Nanobody design against Selenomonas GpW

The target is the GpW protein from Selenomonas.

Target sequence: MARTVTTVQARLELYYEAERRILAGAQSYTIGNRQLTRANLAEIRKTISQLEDELEALMGKSRGISKRVVFMG

Starting nanobody (VHH), numbered sequentially along the chain: QVQLQESGGGLVQAGGSLRLSCAASGRTRLLNNMGWFRQAPGKEREFVTAISLSDGSTNYADSVKGRFTISRDNAKNTAYLQMNSLKPEDTAVYYCAGSASSSTSDESEFFYWGQGTQVTVSS

Here is the predicted structure of the unmutated complex.
Amino acid sequence: MARTVTTVQARLELYYEAERRILAGAQSYTIGNRQLTRANLAEIRKTISQLEDELEALMGKSRGISKRVVFMG
Amino acid sequence: QVQLQESGGGLVQAGGSLRLSCAASGRTRLLNNMGWFRQAPGKEREFVTAISLSDGSTNYADSVKGRFTISRDNAKNTAYLQMNSLKPEDTAVYYCAGSASSSTSDESEFFYWGQGTQVTVSS
């Protein structure tokens, strides 16, 4: 599957939801064929960070140049 | 993650004005477009307006052109919706939404959402 802004954002939402559910008390959350639990919180957070990095990189690639981002934190 | 928080909703008489705010926090570099959608009771959520954070371009639904203005404040990571000449049919929950896409009105490309703020326009 081609990695685009849209597809990476969709995958990010799955991991955001996994984190939310597990932190709220769910025993597990399934993404594709993977069952994630509270023991996986560090991995979930790392995956979120990696996907956010990938998304930001794709945003720069799709704009064709490095642009100042107004909402820089 | 990116968090969006709306404020400024309320009750206003027809013909009146209201200004909504949407404060973005967290990893705001993931935002390239911000906007508003609205949902009236019993209706589908619909696009209202959006502003590109890269070049400032705007897009408006036909039903609000000339009455609503979207803007942003770079220093506060905040987008604003100025609503003038309000009509009862503008009554809805207004949702702030954000996207990494550069320009879109397609709801499916907005992945960050606020909780919504109620706007009620009495006749």

All structures and binding outcomes here are computed predictions, not experimental measurements.

Round 1 makes the mutation Thr28Tyr in the binder's CDR1, where the threonine has no steady contact with the target. Predicted affinity is lower, and the starting design stays as the current lead. The variant cannot be placed reliably on the target, and the contacts do not explain the loss.

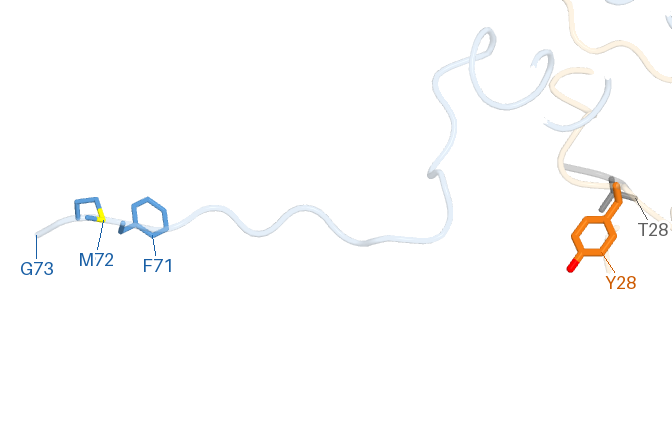
Thr28Tyr, with the old side chain in gray, the new one in orange and target Phe71, Met72 and Gly73 in blue. These views use one predicted model apiece and draw its polar contacts as dashes; the discussion ignores those that don't recur across predictions.

Round 2 combines Arg29Met and Asn32Ile in CDR1. Arg29 lies against target Glu56 and forms a salt bridge with it, while Asn32 only grazes target Met59 and Arg63. The pair is predicted to bind much more weakly, with no dependable binding geometry. Losing the salt bridge is a plausible cost, but the two mutations cannot be separated here.

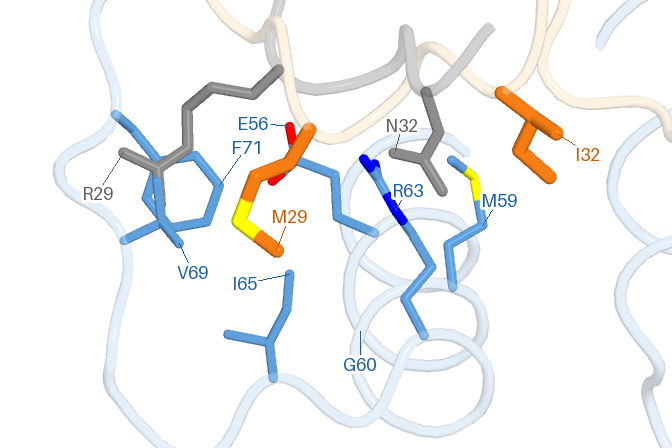
Arg29Met and Asn32Ile, with target residues including Glu56, Met59 and Arg63.

In round 3, Arg27Ser replaces a CDR1 arginine that rests on target Glu52 and Asp53 and forms salt bridges with both, as well as with Glu56. The variant is inferior by the score, and its placement is uncertain. A short, neutral serine probably cannot stand in for a long, positive side chain at this acidic patch.

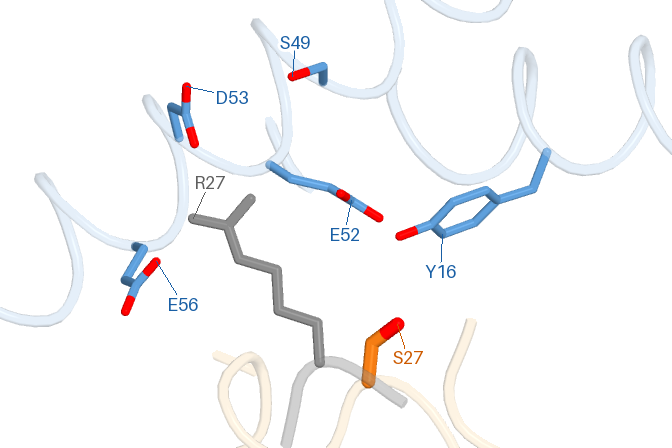
Arg27Ser, with target Tyr16, Ser49, Glu52, Asp53 and Glu56.

Round 4 tries Leu31Ala, shortening a CDR1 residue that just brushes target Met59. Predicted affinity is lower, and no convincing complex emerges. So faint a contact hardly explains the result, although the leucine might help to shape the loop.

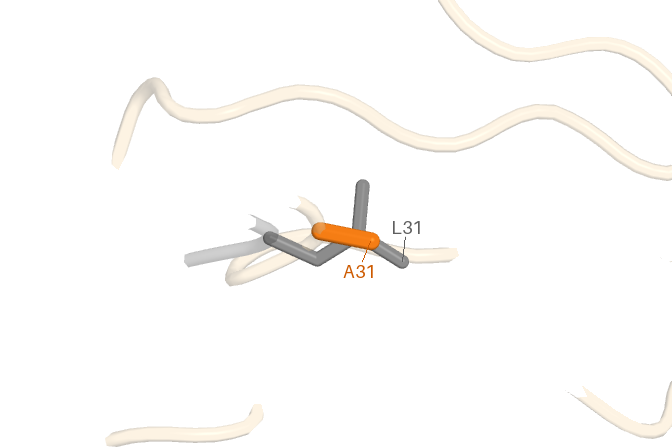
Leu31Ala, with no target residue close enough to be drawn.

Round 5 pairs Ser54Asn in CDR2 with Ser101Gln in CDR3. Both serines make only marginal contact, Ser54 with target Arg63 and Ser101 with target Val5 and Gln9. This design is predicted to bind more tightly and becomes the current lead, carrying both mutations forward.

Asn54 now rests against target Arg63, and Gln101 forms a hydrogen bond with target Thr6. Elsewhere, binder Asn32 settles onto target Met59, and binder Tyr112 gains a hydrogen bond to target Tyr16. The longer polar side chains seem to span gaps that serine cannot, though neither mutation can be credited alone.

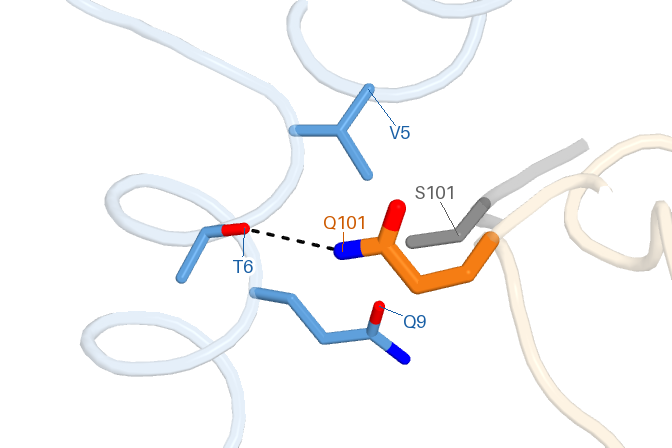
Ser101Gln, with target Val5, Thr6 and Gln9.

Round 6 introduces Arg29Tyr, putting an aromatic ring in place of the arginine that pairs with target Glu56. The mutation is predicted to be severely damaging, and the variant has no well-defined position on the target. Tyrosine offers bulk and a hydroxyl but no positive charge, so it likely suits the glutamate poorly.

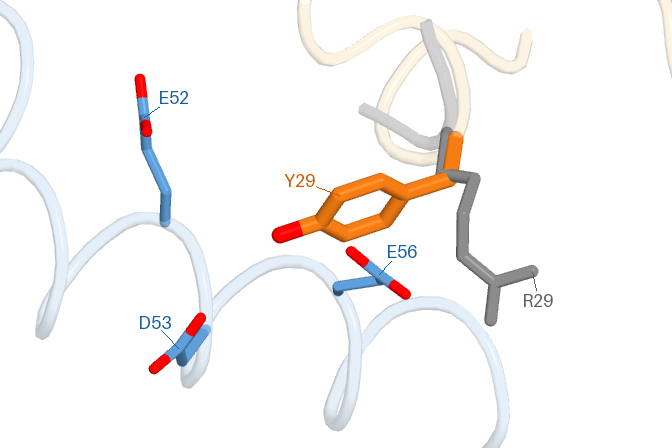
Arg29Tyr laid onto the earlier design's pose, with target Glu52, Asp53 and Glu56.

Round 7 shrinks two hydrophobic residues through Leu30Ala and Phe111Val. In the current lead, Leu30 of CDR1 sits against target Glu52, Leu55 and Glu56, and Phe111 of CDR3 against target Gln9 and Glu13. Predicted affinity is far lower, and the new contacts cannot be assigned with confidence. Smaller side chains may leave gaps against these two helical stretches, but either mutation could account for most of the loss.

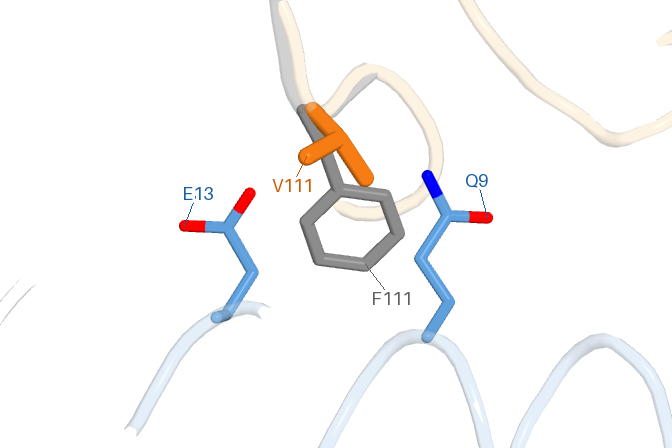
Phe111Val laid onto the earlier design's pose, with target Gln9 and Glu13.

In round 8, Arg27Asn and Arg29Asn replace both arginines that face the target's cluster of Glu52, Asp53 and Glu56. The design is far inferior by the score and yields no trustworthy complex. Asparagine can form hydrogen bonds but is short and uncharged, which suggests that polarity alone is not enough at this patch.

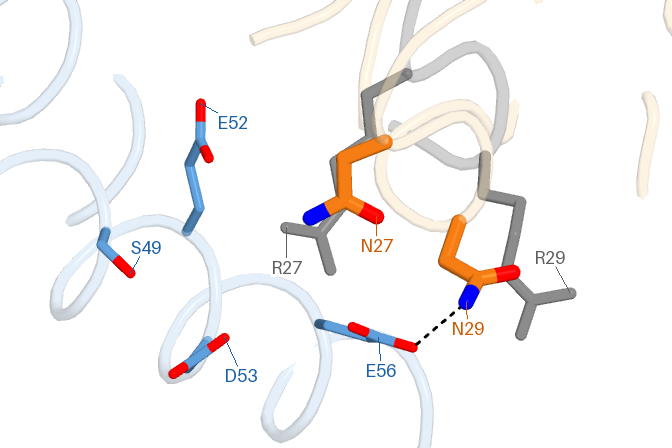
Arg27Asn and Arg29Asn, with target Ser49, Glu52, Asp53 and Glu56.

Round 9 tests Arg27Phe with Leu31Met. Arg27 bridges to the same acidic cluster, and Leu31 lies at the edge of target Met59. The variant is predicted to bind much more weakly, and its orientation is unresolved. A nonpolar ring among carboxylates is the likelier problem, given round 3, although the methionine may also contribute.

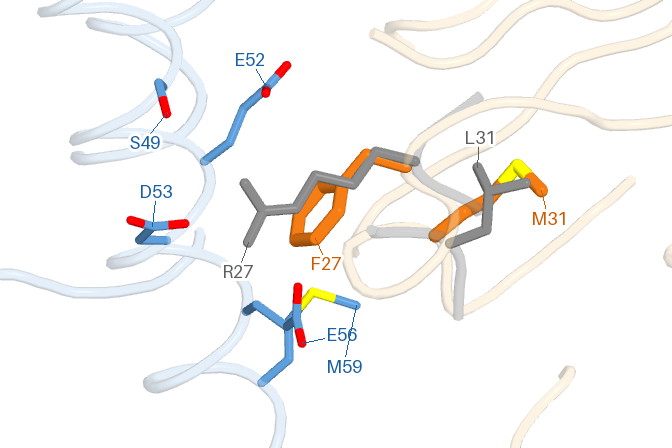
Arg27Phe and Leu31Met laid onto the earlier design's pose, with target Glu52, Asp53, Glu56 and Met59.

Round 10 puts charges in place of adjacent leucines with Leu30Arg and Leu31Asp. Leu30 contacts target Leu55 and the flanking Glu52 and Glu56, while Leu31 scarcely reaches target Met59. Together the mutations are predicted to be very damaging, leaving no reliable bound structure. Despite the acids nearby, position 30 may need a nonpolar group to cover Leu55, and Asp31 adds negative charge near an already acidic surface.

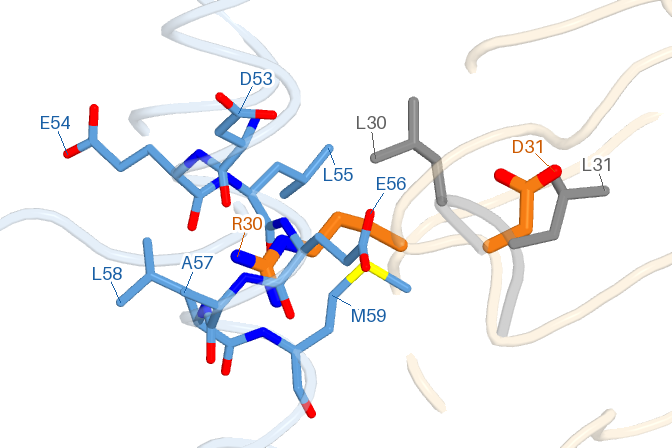
Leu30Arg and Leu31Asp laid onto the earlier design's pose, with target residues Asp53 through Met59.

Round 11 makes Gln101Phe, exchanging the CDR3 glutamine that hydrogen-bonds to target Thr6. Predicted affinity is much lower, and where the variant would sit is unclear. Phenylalanine has no side-chain donor or acceptor to keep that bond, and its rigid ring may also be hard to accommodate.

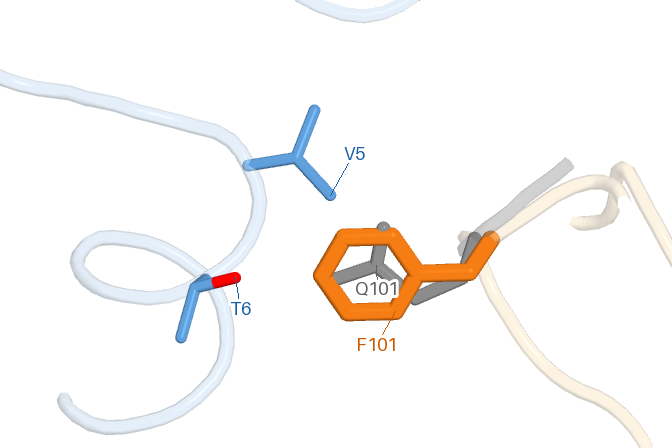
Gln101Phe laid onto the earlier design's pose, with target Val5 and Thr6.

Round 12 brings together Asn32Arg and Phe111Ser. In the current lead, Asn32 touches target Met59 and hydrogen-bonds to target Arg63, while Phe111 covers target Gln9 and Glu13. By the score the result is far inferior, and it gives no credible set of contacts. The new arginine could repel Arg63, and serine would give up most of the ring's packing surface, but their shares of the loss are unknown.

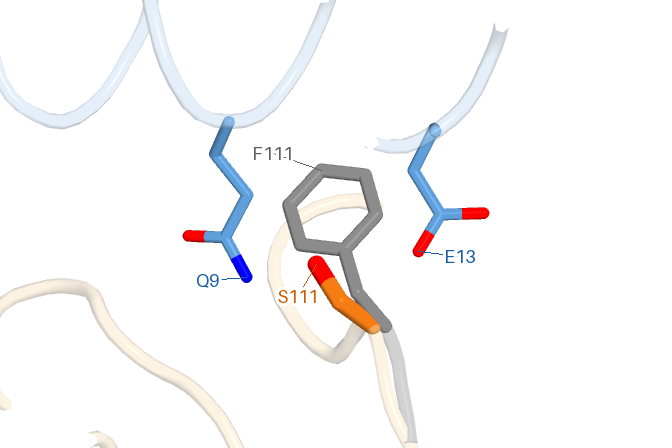
Phe111Ser laid onto the earlier design's pose, with target Gln9 and Glu13.

Round 13 applies Arg29Met on its own, at the arginine that forms a salt bridge with target Glu56. The variant is predicted to bind more weakly. Met29 still lies against Glu56 and also reaches target Lys61, but the salt bridge is gone. A flexible chain apparently preserves arginine's packing without replacing its charge, which could explain why the loss is smaller than with the rigid tyrosine.

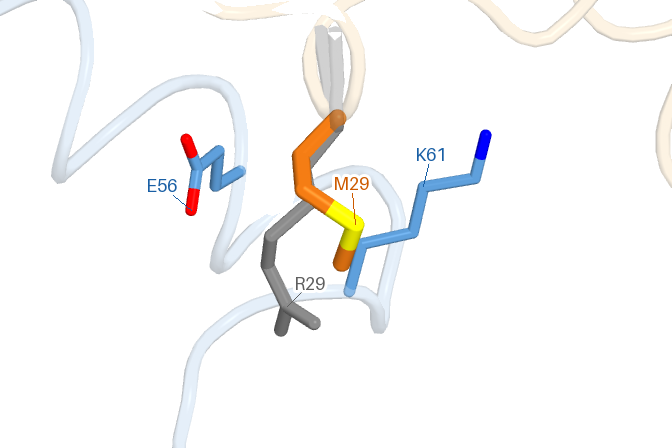
Arg29Met, with target Glu56 and Lys61.

In round 14, Arg29Glu and Leu30Gln alter the charged partner of target Glu56 and the leucine lying across target Glu52, Leu55 and Glu56. Predicted affinity is far lower, with no settled arrangement of the two proteins. Reversing the charge probably turns attraction into repulsion, and glutamine may be a poor cover for Leu55.

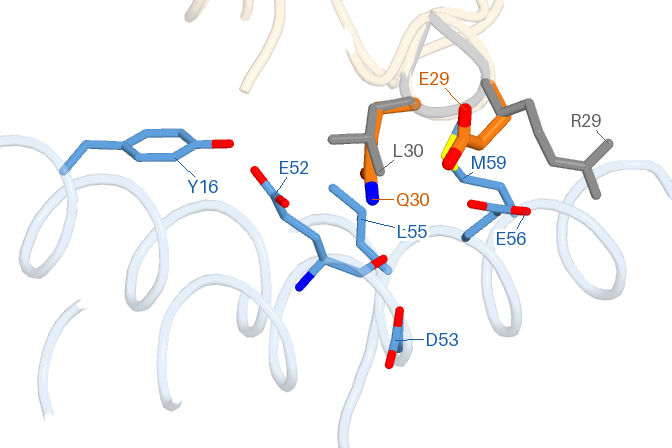
Arg29Glu and Leu30Gln laid onto the earlier design's pose, with target residues including Glu52, Leu55 and Glu56.

Round 15 tests Tyr112Phe in CDR3, removing the hydroxyl from a tyrosine that both leans on and hydrogen-bonds to target Tyr16. The mutation is predicted to be damaging. Phe112 keeps only a glancing contact with Tyr16, and a new backbone hydrogen bond between binder Arg29 and target Arg63 does not make up for it. The hydroxyl likely helps hold the ring against its partner.

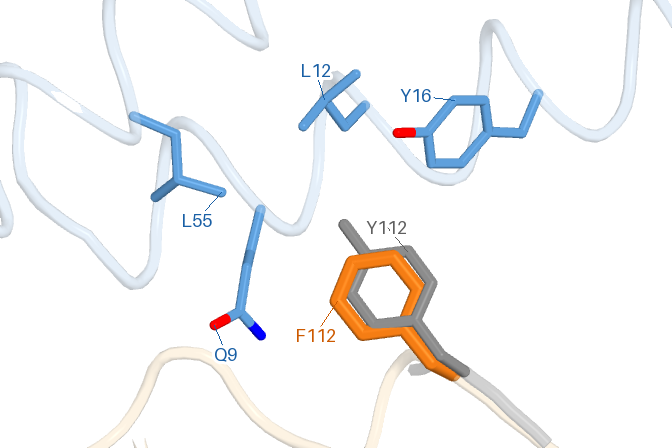
Tyr112Phe, with target Gln9, Leu12, Tyr16 and Leu55.

Round 16 makes Arg27Lys, changing the positive group that bridges target Glu52, Asp53 and Glu56. The variant is inferior by the score, so the round 5 design remains the current lead.

Lys27 keeps packing and a salt bridge only with Glu52. Binder Gln1 loses its backbone hydrogen bond to that glutamate, and binder Tyr112 loses its hold on target Tyr16. In exchange, binder Ala100 gains a backbone hydrogen bond to target Gln9, while Gln101 and Phe111 pick up target Val5 and Ala10, respectively. Arginine's broad guanidinium group seems to engage several carboxylates in a way that lysine's amine does not.

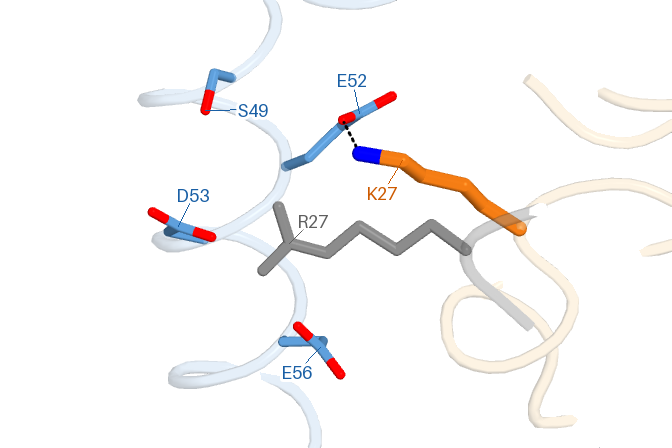
Arg27Lys, with target Ser49, Glu52, Asp53 and Glu56.

In round 17, Phe111Ile puts a branched aliphatic side chain in place of the ring lying on target Gln9 and Glu13. Predicted affinity is much higher, and this design becomes the current lead.

Ile111 keeps both contacts and adds target Tyr16. Other CDR3 residues also engage: Ala100 gains a backbone hydrogen bond to target Gln9, Gln101 rests on target Val5, and Glu109 hydrogen-bonds to target Thr6. Binder Arg27 stops packing against target Asp53 but retains the salt bridge. Isoleucine may fit this helical surface better than a flat ring, letting the loop sit closer. The smaller valine and serine appear only alongside other mutations, so their own effects remain unknown.

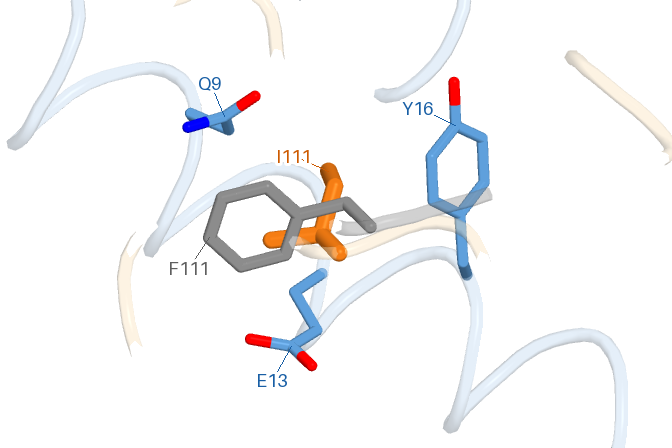
Phe111Ile, with target Gln9, Glu13 and Tyr16.

Round 18 combines Arg27Tyr and Gln101Tyr. Arg27 forms salt bridges across the acidic cluster, and Gln101 touches target Val5 while hydrogen-bonding to Thr6. The variant is predicted to bind far more weakly, and the current lead is kept. No reliable complex is available to inspect, but the loss agrees with rounds 9 and 11 in suggesting that aromatic rings suit these polar sites poorly.

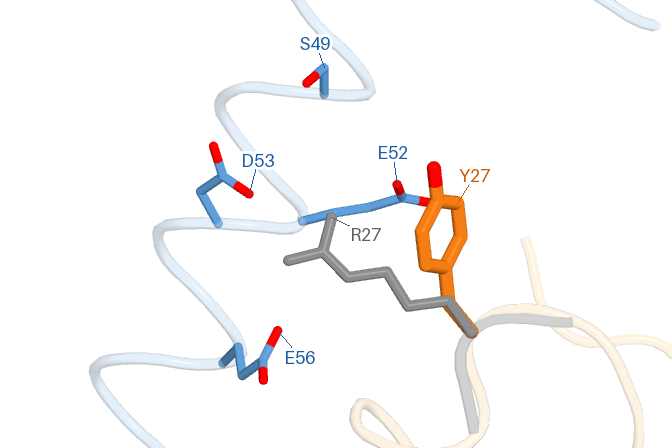
Arg27Tyr laid onto the earlier design's pose, with target Ser49, Glu52, Asp53 and Glu56.

The best design overall comes from round 17 and carries Ser54Asn, Ser101Gln and Phe111Ile. Its predicted affinity is far higher than that of the starting nanobody, and its interface is modelled with moderate confidence.

Final sequence: QVQLQESGGGLVQAGGSLRLSCAASGRTRLLNNMGWFRQAPGKEREFVTAISLNDGSTNYADSVKGRFTISRDNAKNTAYLQMNSLKPEDTAVYYCAGSAQSSTSDESEFIYWGQGTQVTVSS

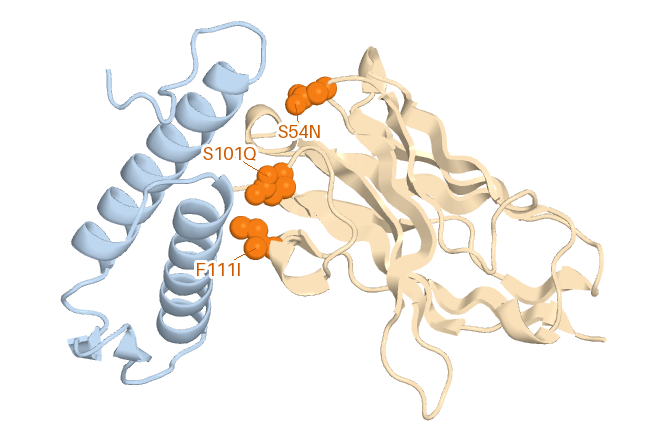
The whole final complex, with the target in pale blue, the binder in pale orange and the side chains that differ from the start as orange spheres.

Against this target, the predictions favor a CDR1 that presents arginines at positions 27 and 29 to the helix bearing Glu52, Asp53 and Glu56. Even lysine falls short at 27. They also favor keeping binder Leu30 against target Leu55 and binder Asn32 against target Met59, though that evidence comes from paired mutations. Binder Gln1 contacts target Tyr16 and Glu52, and binder Ala100 and Glu109 form backbone hydrogen bonds with target Gln9, but none of the three is varied.

In CDR3, the predictions favor a polar side chain with glutamine's reach at 101 for target Thr6, isoleucine at 111 against target Gln9, Glu13 and Tyr16, and tyrosine at 112 to hydrogen-bond with Tyr16. Binder Asn54 is not among the final contacts, so its own value is uncertain. The changes to avoid are neutralizing or reversing the CDR1 charges, placing aromatic rings at 27, 29 or 101, and removing the hydroxyl at 112. Binder Thr28 and Leu31 also call for care, since mutating them can lower predicted affinity even though they make little contact with the target.